A binder at this site on a thioredoxin family protein from the TACK group of archaea faces a mixed surface. Exposed aromatic and aliphatic side chains lie among acidic and basic ones, so it must cover greasy groups while accommodating nearby charges.

Target sequence: MRGALEVVLFSKRGCHLCEPVEAEIRSTAIIGTGLTVVDIDEDSVLHDKYWLRIPVVRVEGEDVFEAKMMDQEGEWKNRLAHILGW

Starting binder, a 67-residue minibinder: SLSKKIKRLYKKLMKKMMKMMKKQGGKKLSKKQAKKALDELAAEQGLSDSDSNDLAQLIRPYVNPNQ

Predicted complex (target, then binder):
């Protein structure tokens, strides 16, 4: 039996690119996926690390997707699906 | 598409950043340098969280992620 997949989305208020990434994760998440949305404005260490990189998706403790992967319109959903094993 | 406000703010931010890059031979800015420029503009213009994030996304190509 497959264990729960732990997914963290690093985001912030006003992040236009973060909204569609969250929606994509929620709409395509398989049963057992745990999504936690983290607001980087709540922690200065997280803000310093991620403010130019959000949205960042962490799977099982590894950062595997970030904003620069969205530079090519139309491809980022496929990349996210591949990364998450969908 | 970008609003007229964001386009105007982006021009102002890029003017600040281009001056900084010129002083260092055209090299991309460090994260600290880019954050300083954005924070200064934010204080001058009273940027919302949305405006600040839109600008951060636009300046990413001019910032060295590894310093």
């Amino acid at each position: 039996m497959r264990g729960a997949l732990e997914v963290v989305l690093f985001s912030k208020r006003g992040c236009h690119l973060c909204e569609p990434v969250e929606a994509e994760i929620r709409s395509t998440a398989i049963i057992g996926t745990g999504l936690t949305v983290v607001d980087i404005d709540e922690d200065s260490v997280l803000h310093d690390k991620y403010w130019l990189r959000i949205p960042v998706v962490r799977v099982e403790g590894e950062d595997v997707f970030e904003a620069k992967m969205m530079d090519q319109e139309g491809e980022w959903k496929n990349r996210l699906a591949h990364i998450l094993g969908w | 598409s970008l609003s007229k406000k964001i386009k105007r703010l982006y021009k102002k931010l890029m003017k600040k950043m281009m001056k900084m890059m010129k002083k260092q031979g055209g090299k991309k800015l460090s994260k600290k340098q880019a954050k300083k420029a954005l924070d200064e503009l934010a204080a001058e213009q009273g940027l919302s969280d949305s405006d600040s994030n839109d600008l951060a996304q636009l300046i990413r190509p001019y910032v060295n992620p590894n310093q």

All structures and binding effects here are computed, not measured. Each step makes replacements in the parent, the best design so far, and is compared with it.

## Step 1: N53S

Q: Binder N53, in helix 3, packs against target G14 and C15 and hydrogen-bonds to the G14 backbone. Is N53S predicted to bind more strongly or more weakly?

A: More strongly, and it becomes the parent. Serine only grazes the target, but binder D49 now meets target R13. The smaller side chain may let the helix settle better.

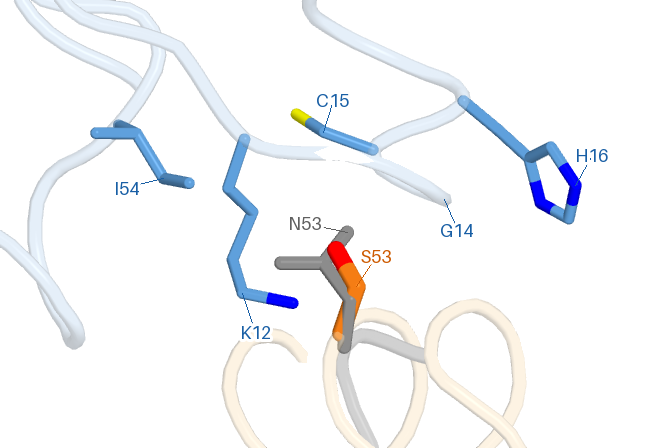
N53S near target G14, C15 and H16, with the old side chain gray, the new one orange and target residues blue. Only one of the repeated predictions is pictured each time, with dashes for its possible hydrogen bonds; the text counts only contacts that most of the models share.

## Step 2: R60Q

Q: Binder R60, in helix 3, rests on target L52 and forms a salt bridge with target D71. Which is modelled to bind more tightly, R60Q or the parent?

A: The parent. Glutamine loses the salt bridge and scarcely reaches target L52, suggesting that arginine's length and charge are useful here.

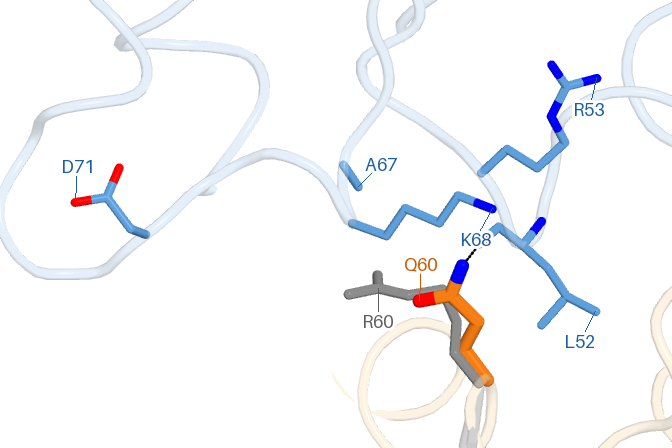
R60Q with target L52, K68 and D71.

## Step 3: D49K

Q: Binder D49, in helix 3, pairs with target R13 but lies near the like-charged target D41. Does predicted binding rise after D49K?

A: No, it falls. Lysine pairs with target D41 instead, which apparently cannot offset losing R13 and bringing a positive charge near it.

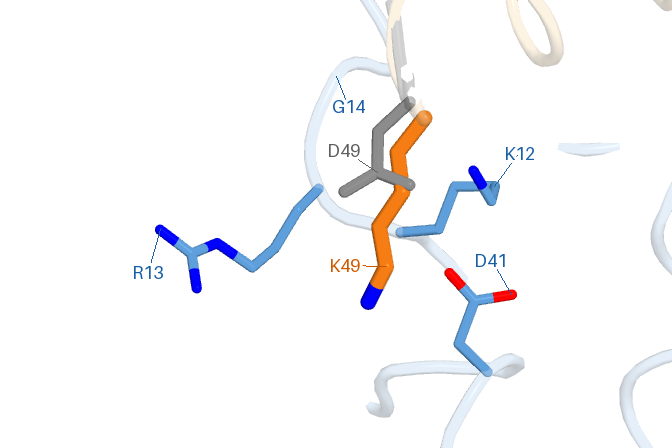
D49K with target R13 and D41.

## Step 4: A34L/L38I

Q: In helix 2, binder A34 lies against target W51, and binder L38 brushes it. Is binding predicted to improve with A34L/L38I?

A: No, it is far worse, and no reliable bound arrangement emerges. Leucine may crowd the tryptophan, though neither replacement is tested alone.

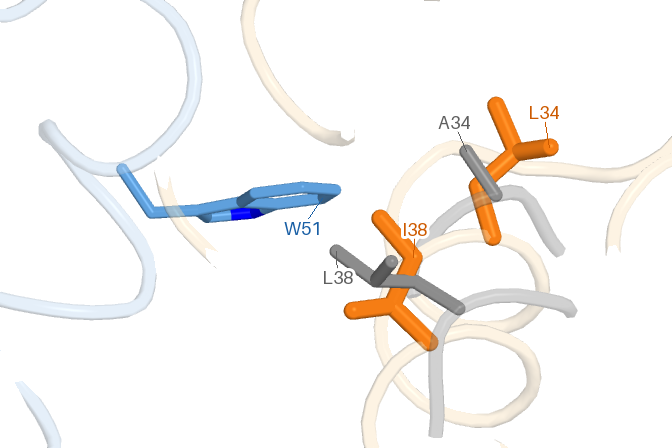
A34L/L38I around target W51.

## Step 5: D54Y/I59V

Q: In helix 3, binder D54 hydrogen-bonds to target H16, and binder I59 contacts target L52. Is D54Y/I59V a stronger or weaker binder in the model?

A: Far weaker, with its placement uncertain. Losing the aspartate's hydrogen bond or shortening the hydrophobic side chain could each contribute.

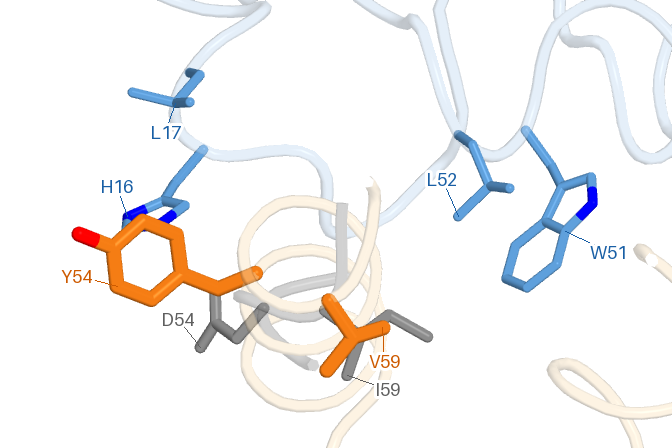
D54Y/I59V with target H16 and L52.

## Step 6: D49N/N66Y

Q: Binder D49 still pairs with target R13, while binder N66, in the C-terminal loop, has no lasting contact. Which has the tighter predicted binding, D49N/N66Y or the parent?

A: The variant, which is carried forward. Y66 lies against target R53 and hydrogen-bonds to target E66 and K68, and binder P65 also reaches R53. N49 still touches target R13, giving up the salt bridge but removing the like charge near target D41. Either replacement could supply the gain.

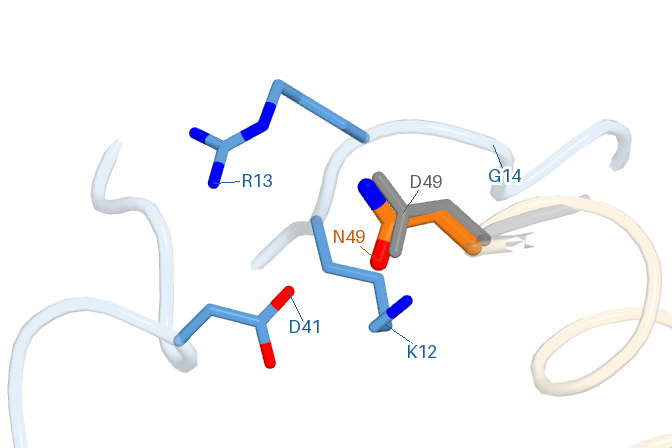
D49N with target R13 and D41.

## Step 7: K31I/Y66H

Q: Binder K31, in helix 2, holds target D48 by a salt bridge and a backbone hydrogen bond. Binder Y66 engages target R53, E66 and K68. Does computed binding rise after K31I/Y66H?

A: No, it falls sharply. I31 finds target W51 and binder K35 takes over D48, but H66 makes no stable contact, and binder I59 and P65 lose their packing. Both the lysine and the tyrosine may be missed.

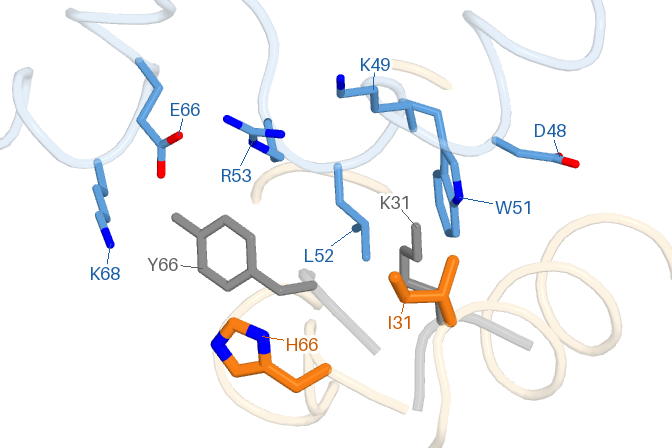
K31I/Y66H with target D48, W51, R53 and E66.

## Step 8: M18R/Y66N

Q: Binder M18, in helix 1, has no regular target partner, whereas binder Y66 leans on target R53. Does M18R/Y66N bind better in the prediction?

A: No, much worse. Neither new residue engages the target, binder K31 releases target D48, and binder I59 leaves target L52. Losing tyrosine is a plausible cause, but M18R could also disturb the binder.

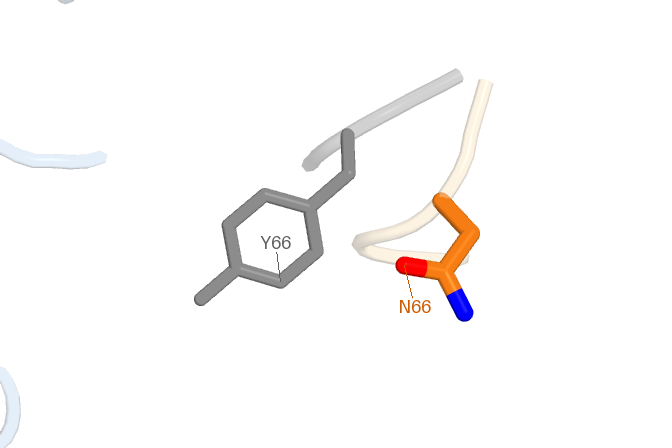
Y66N, with the old binder laid onto the new pose and no target residue near enough to draw.

## Step 9: N64V/P65I

Q: In the C-terminal loop, binder N64 makes no consistent contact and binder P65 touches target R53. Is N64V/P65I expected to be stronger or weaker?

A: Stronger, so it is the new parent. I65 covers target L52 as well as R53, while V64 stays unengaged. Binder K35 adds packing against target H47, and binder Y66 against target E66. Better hydrophobic coverage is a likely reason, though the replacements are not separated.

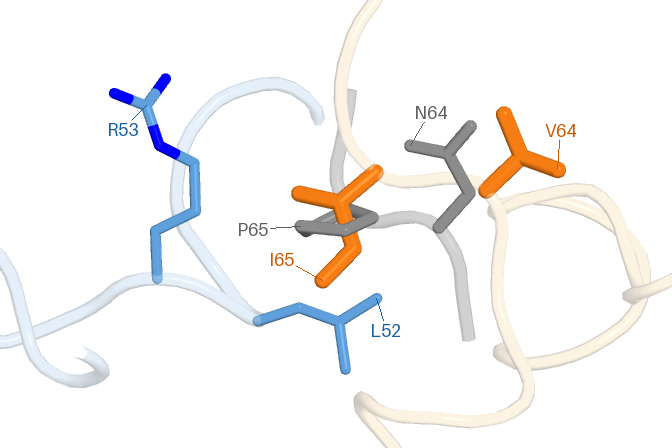
N64V/P65I beside target L52 and R53.

## Step 10: K31S/S52Q

Q: Binder K31 pairs with target D48, and binder S52, in helix 3, has no persistent contact. Which is predicted to hold the target more tightly, K31S/S52Q or the parent?

A: The parent. S31 hydrogen-bonds to target W51 and Q52 finds no partner. The new bond probably cannot make up for lysine's hold on target D48.

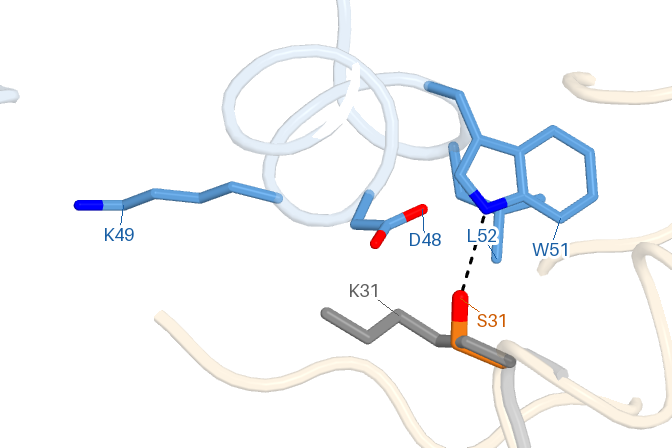
K31S with target D48 and W51.

## Step 11: A42D/Q57N

Q: Binder A42, in helix 2, makes no sustained contact. Binder Q57, in helix 3, packs against target L17 and hydrogen-bonds to the target I54 backbone. Does modelled binding rise after A42D/Q57N?

A: No, it stays about level, and the parent is kept. D42 is unengaged and N57 only skims its partners. Binder S50 gains packing on target G14, and binder R60 trades packing on target L52 for a bond to its backbone, which may compensate.

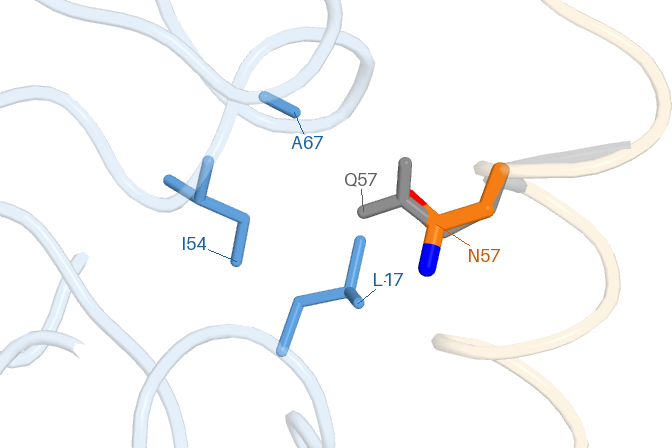
Q57N with target L17 and I54.

## Step 12: K35H/D54P

Q: Binder K35, in helix 2, lies against target H47 and W51, and binder D54 bonds to target H16. Is better binding expected with K35H/D54P?

A: No, far worse, and the binder cannot be placed reliably. Proline may distort helix 3 besides removing the hydrogen bond, and histidine's share is unknown.

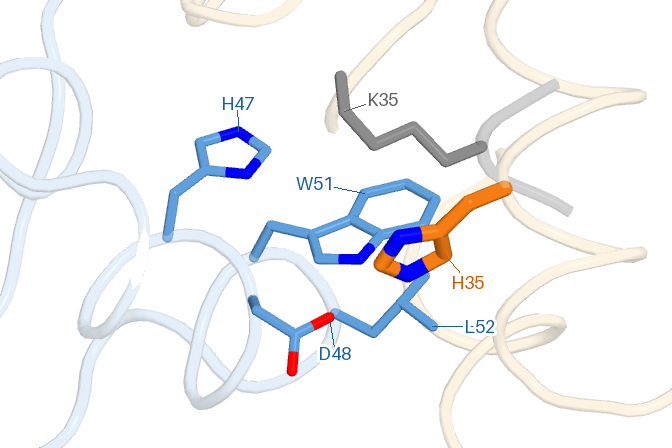
K35H near target H47 and W51, with the variant laid onto the parent's pose.

## Step 13: V63Y/I65E

Q: Binder loop residues V63 and I65 both cover target L52, and I65 also touches target R53. Is V63Y/I65E predicted to be stronger or weaker?

A: Far weaker, with no dependable model of the complex. A bulky ring and a charge may both be poor substitutes for aliphatic side chains around a leucine.

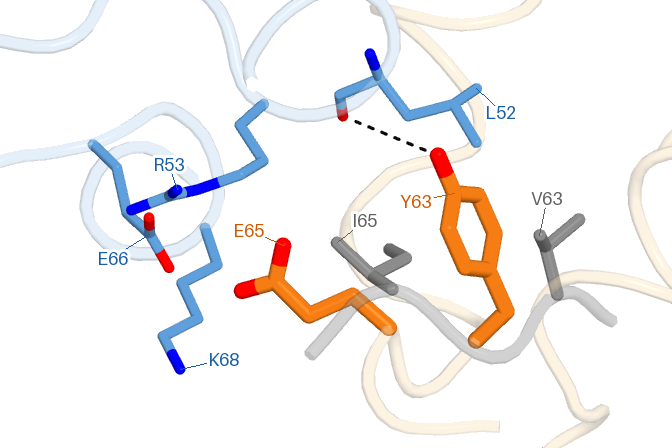
V63Y/I65E with target L52 and R53.

## Step 14: N49F/A56S

Q: In helix 3, binder N49 lightly touches target K12, R13 and G14, and binder A56 sits against target W51. Which does the model favor, N49F/A56S or the parent?

A: The parent, by a wide margin, and the variant's position is unresolved. Phenylalanine may suit the charged loop poorly, or serine may be too polar for the tryptophan.

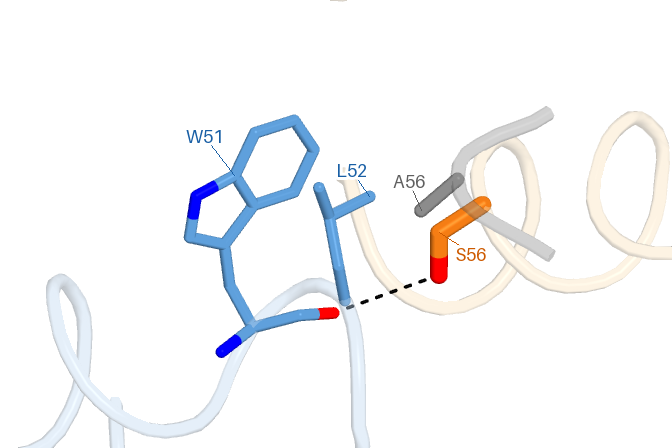
A56S with target W51 and L52.

## Step 15: A56I/R60I

Q: Binder A56 contacts target W51, and binder R60 rests on target L52. Does predicted affinity rise after A56I/R60I?

A: No, it drops steeply. I56 reaches both target residues, but I60 only grazes L52, and helix 2 loses contacts at binder K31, A34 and K35. Extra bulk at 56 may displace that helix, and losing arginine may add to the cost.

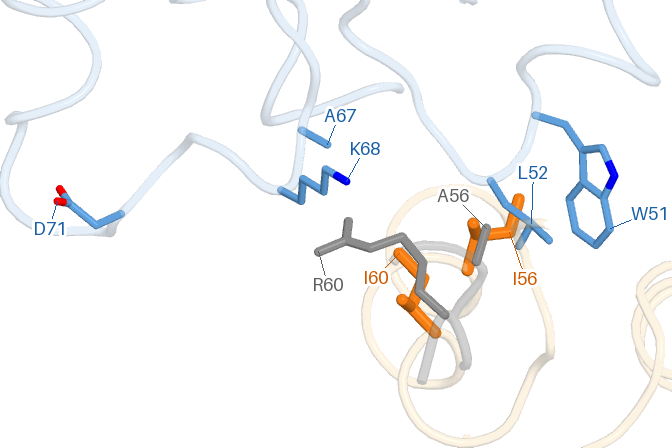
A56I/R60I with target W51, L52 and D71.

## Step 16: K31D/S50R

Q: Binder K31 pairs with target D48, while binder S50, in helix 3, brushes target G14. Does K31D/S50R improve computed binding?

A: No, it is much worse. R50 gains a hydrogen bond to target H16 and a salt bridge with target E19. However, D31 makes only glancing contact, and binder Y66 leaves target R53 and E66. Repulsion between D31 and target D48 may outweigh the additions.

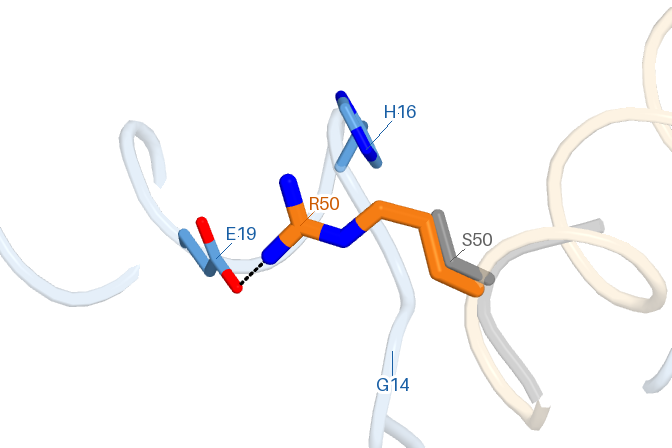
S50R with target G14, H16 and E19.

## Step 17: A56I/Y66E

Q: Binder A56 rests on target W51, and binder Y66 engages target R53 and E66. Is A56I/Y66E modelled as stronger or weaker?

A: Far weaker. The new glutamate hardly reaches target R53. I56 again touches target W51 and L52, while binder A34, L38 and I59 lose their packing. Crowding and the missing aromatic ring are both plausible causes.

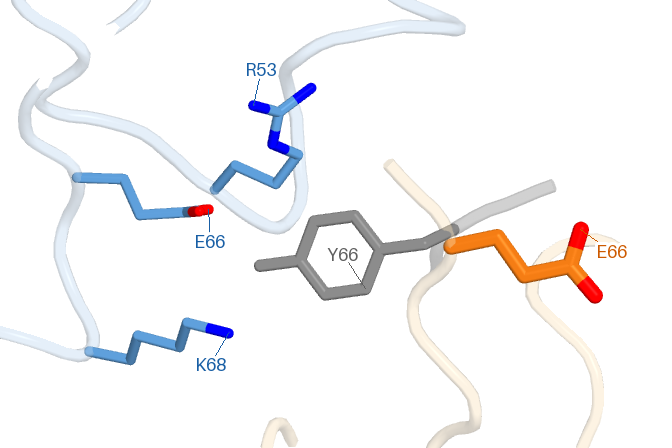
Y66E with target R53, E66 and K68.

## The resulting design

The best design comes from step 9 and carries D49N/N53S/N64V/P65I/N66Y. It is predicted to bind far better than the starting binder, with a confidently modelled interface.

Final sequence: SLSKKIKRLYKKLMKKMMKMMKKQGGKKLSKKQAKKALDELAAEQGLSNSDSSDLAQLIRPYVVIYQ

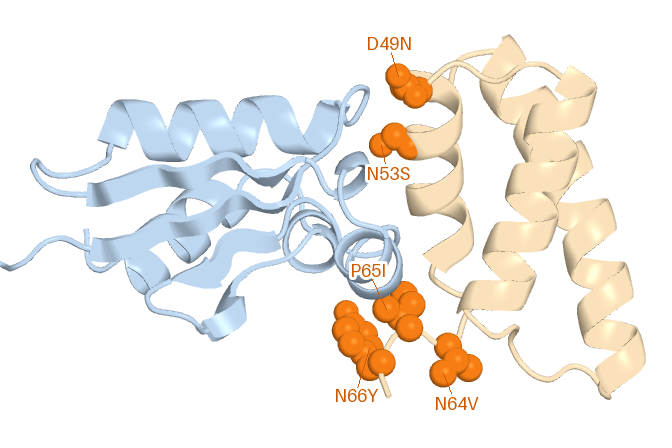
The final complex, with the target pale blue, the binder pale orange and side chains that differ from the start as orange spheres.

## What this target wants

The predictions favor close hydrophobic packing around target W51 and L52. Binder A34, K35, L38, A56 and I59 surround the tryptophan, while I59, R60, V63 and I65 cover the leucine. Alanine appears to suit 34 and 56, and aliphatic side chains 63 and 65, although these positions changed only in pairs.

At the edges, the models favor binder K31 against target D48, binder D54 against target H16, and binder Y66 against target R53 and E66. Serine is preferred to asparagine at binder position 53, and arginine to glutamine at 60. Binder Q57 contacts target L17 and I54, but asparagine appears tolerated there.

The predictions argue against lysine at binder position 49 and, less directly, against bulk at 34 or 56, proline in helix 3, an acid at 31 or 65, and giving up Y66. A new contact can come with weaker predicted binding when established ones are lost.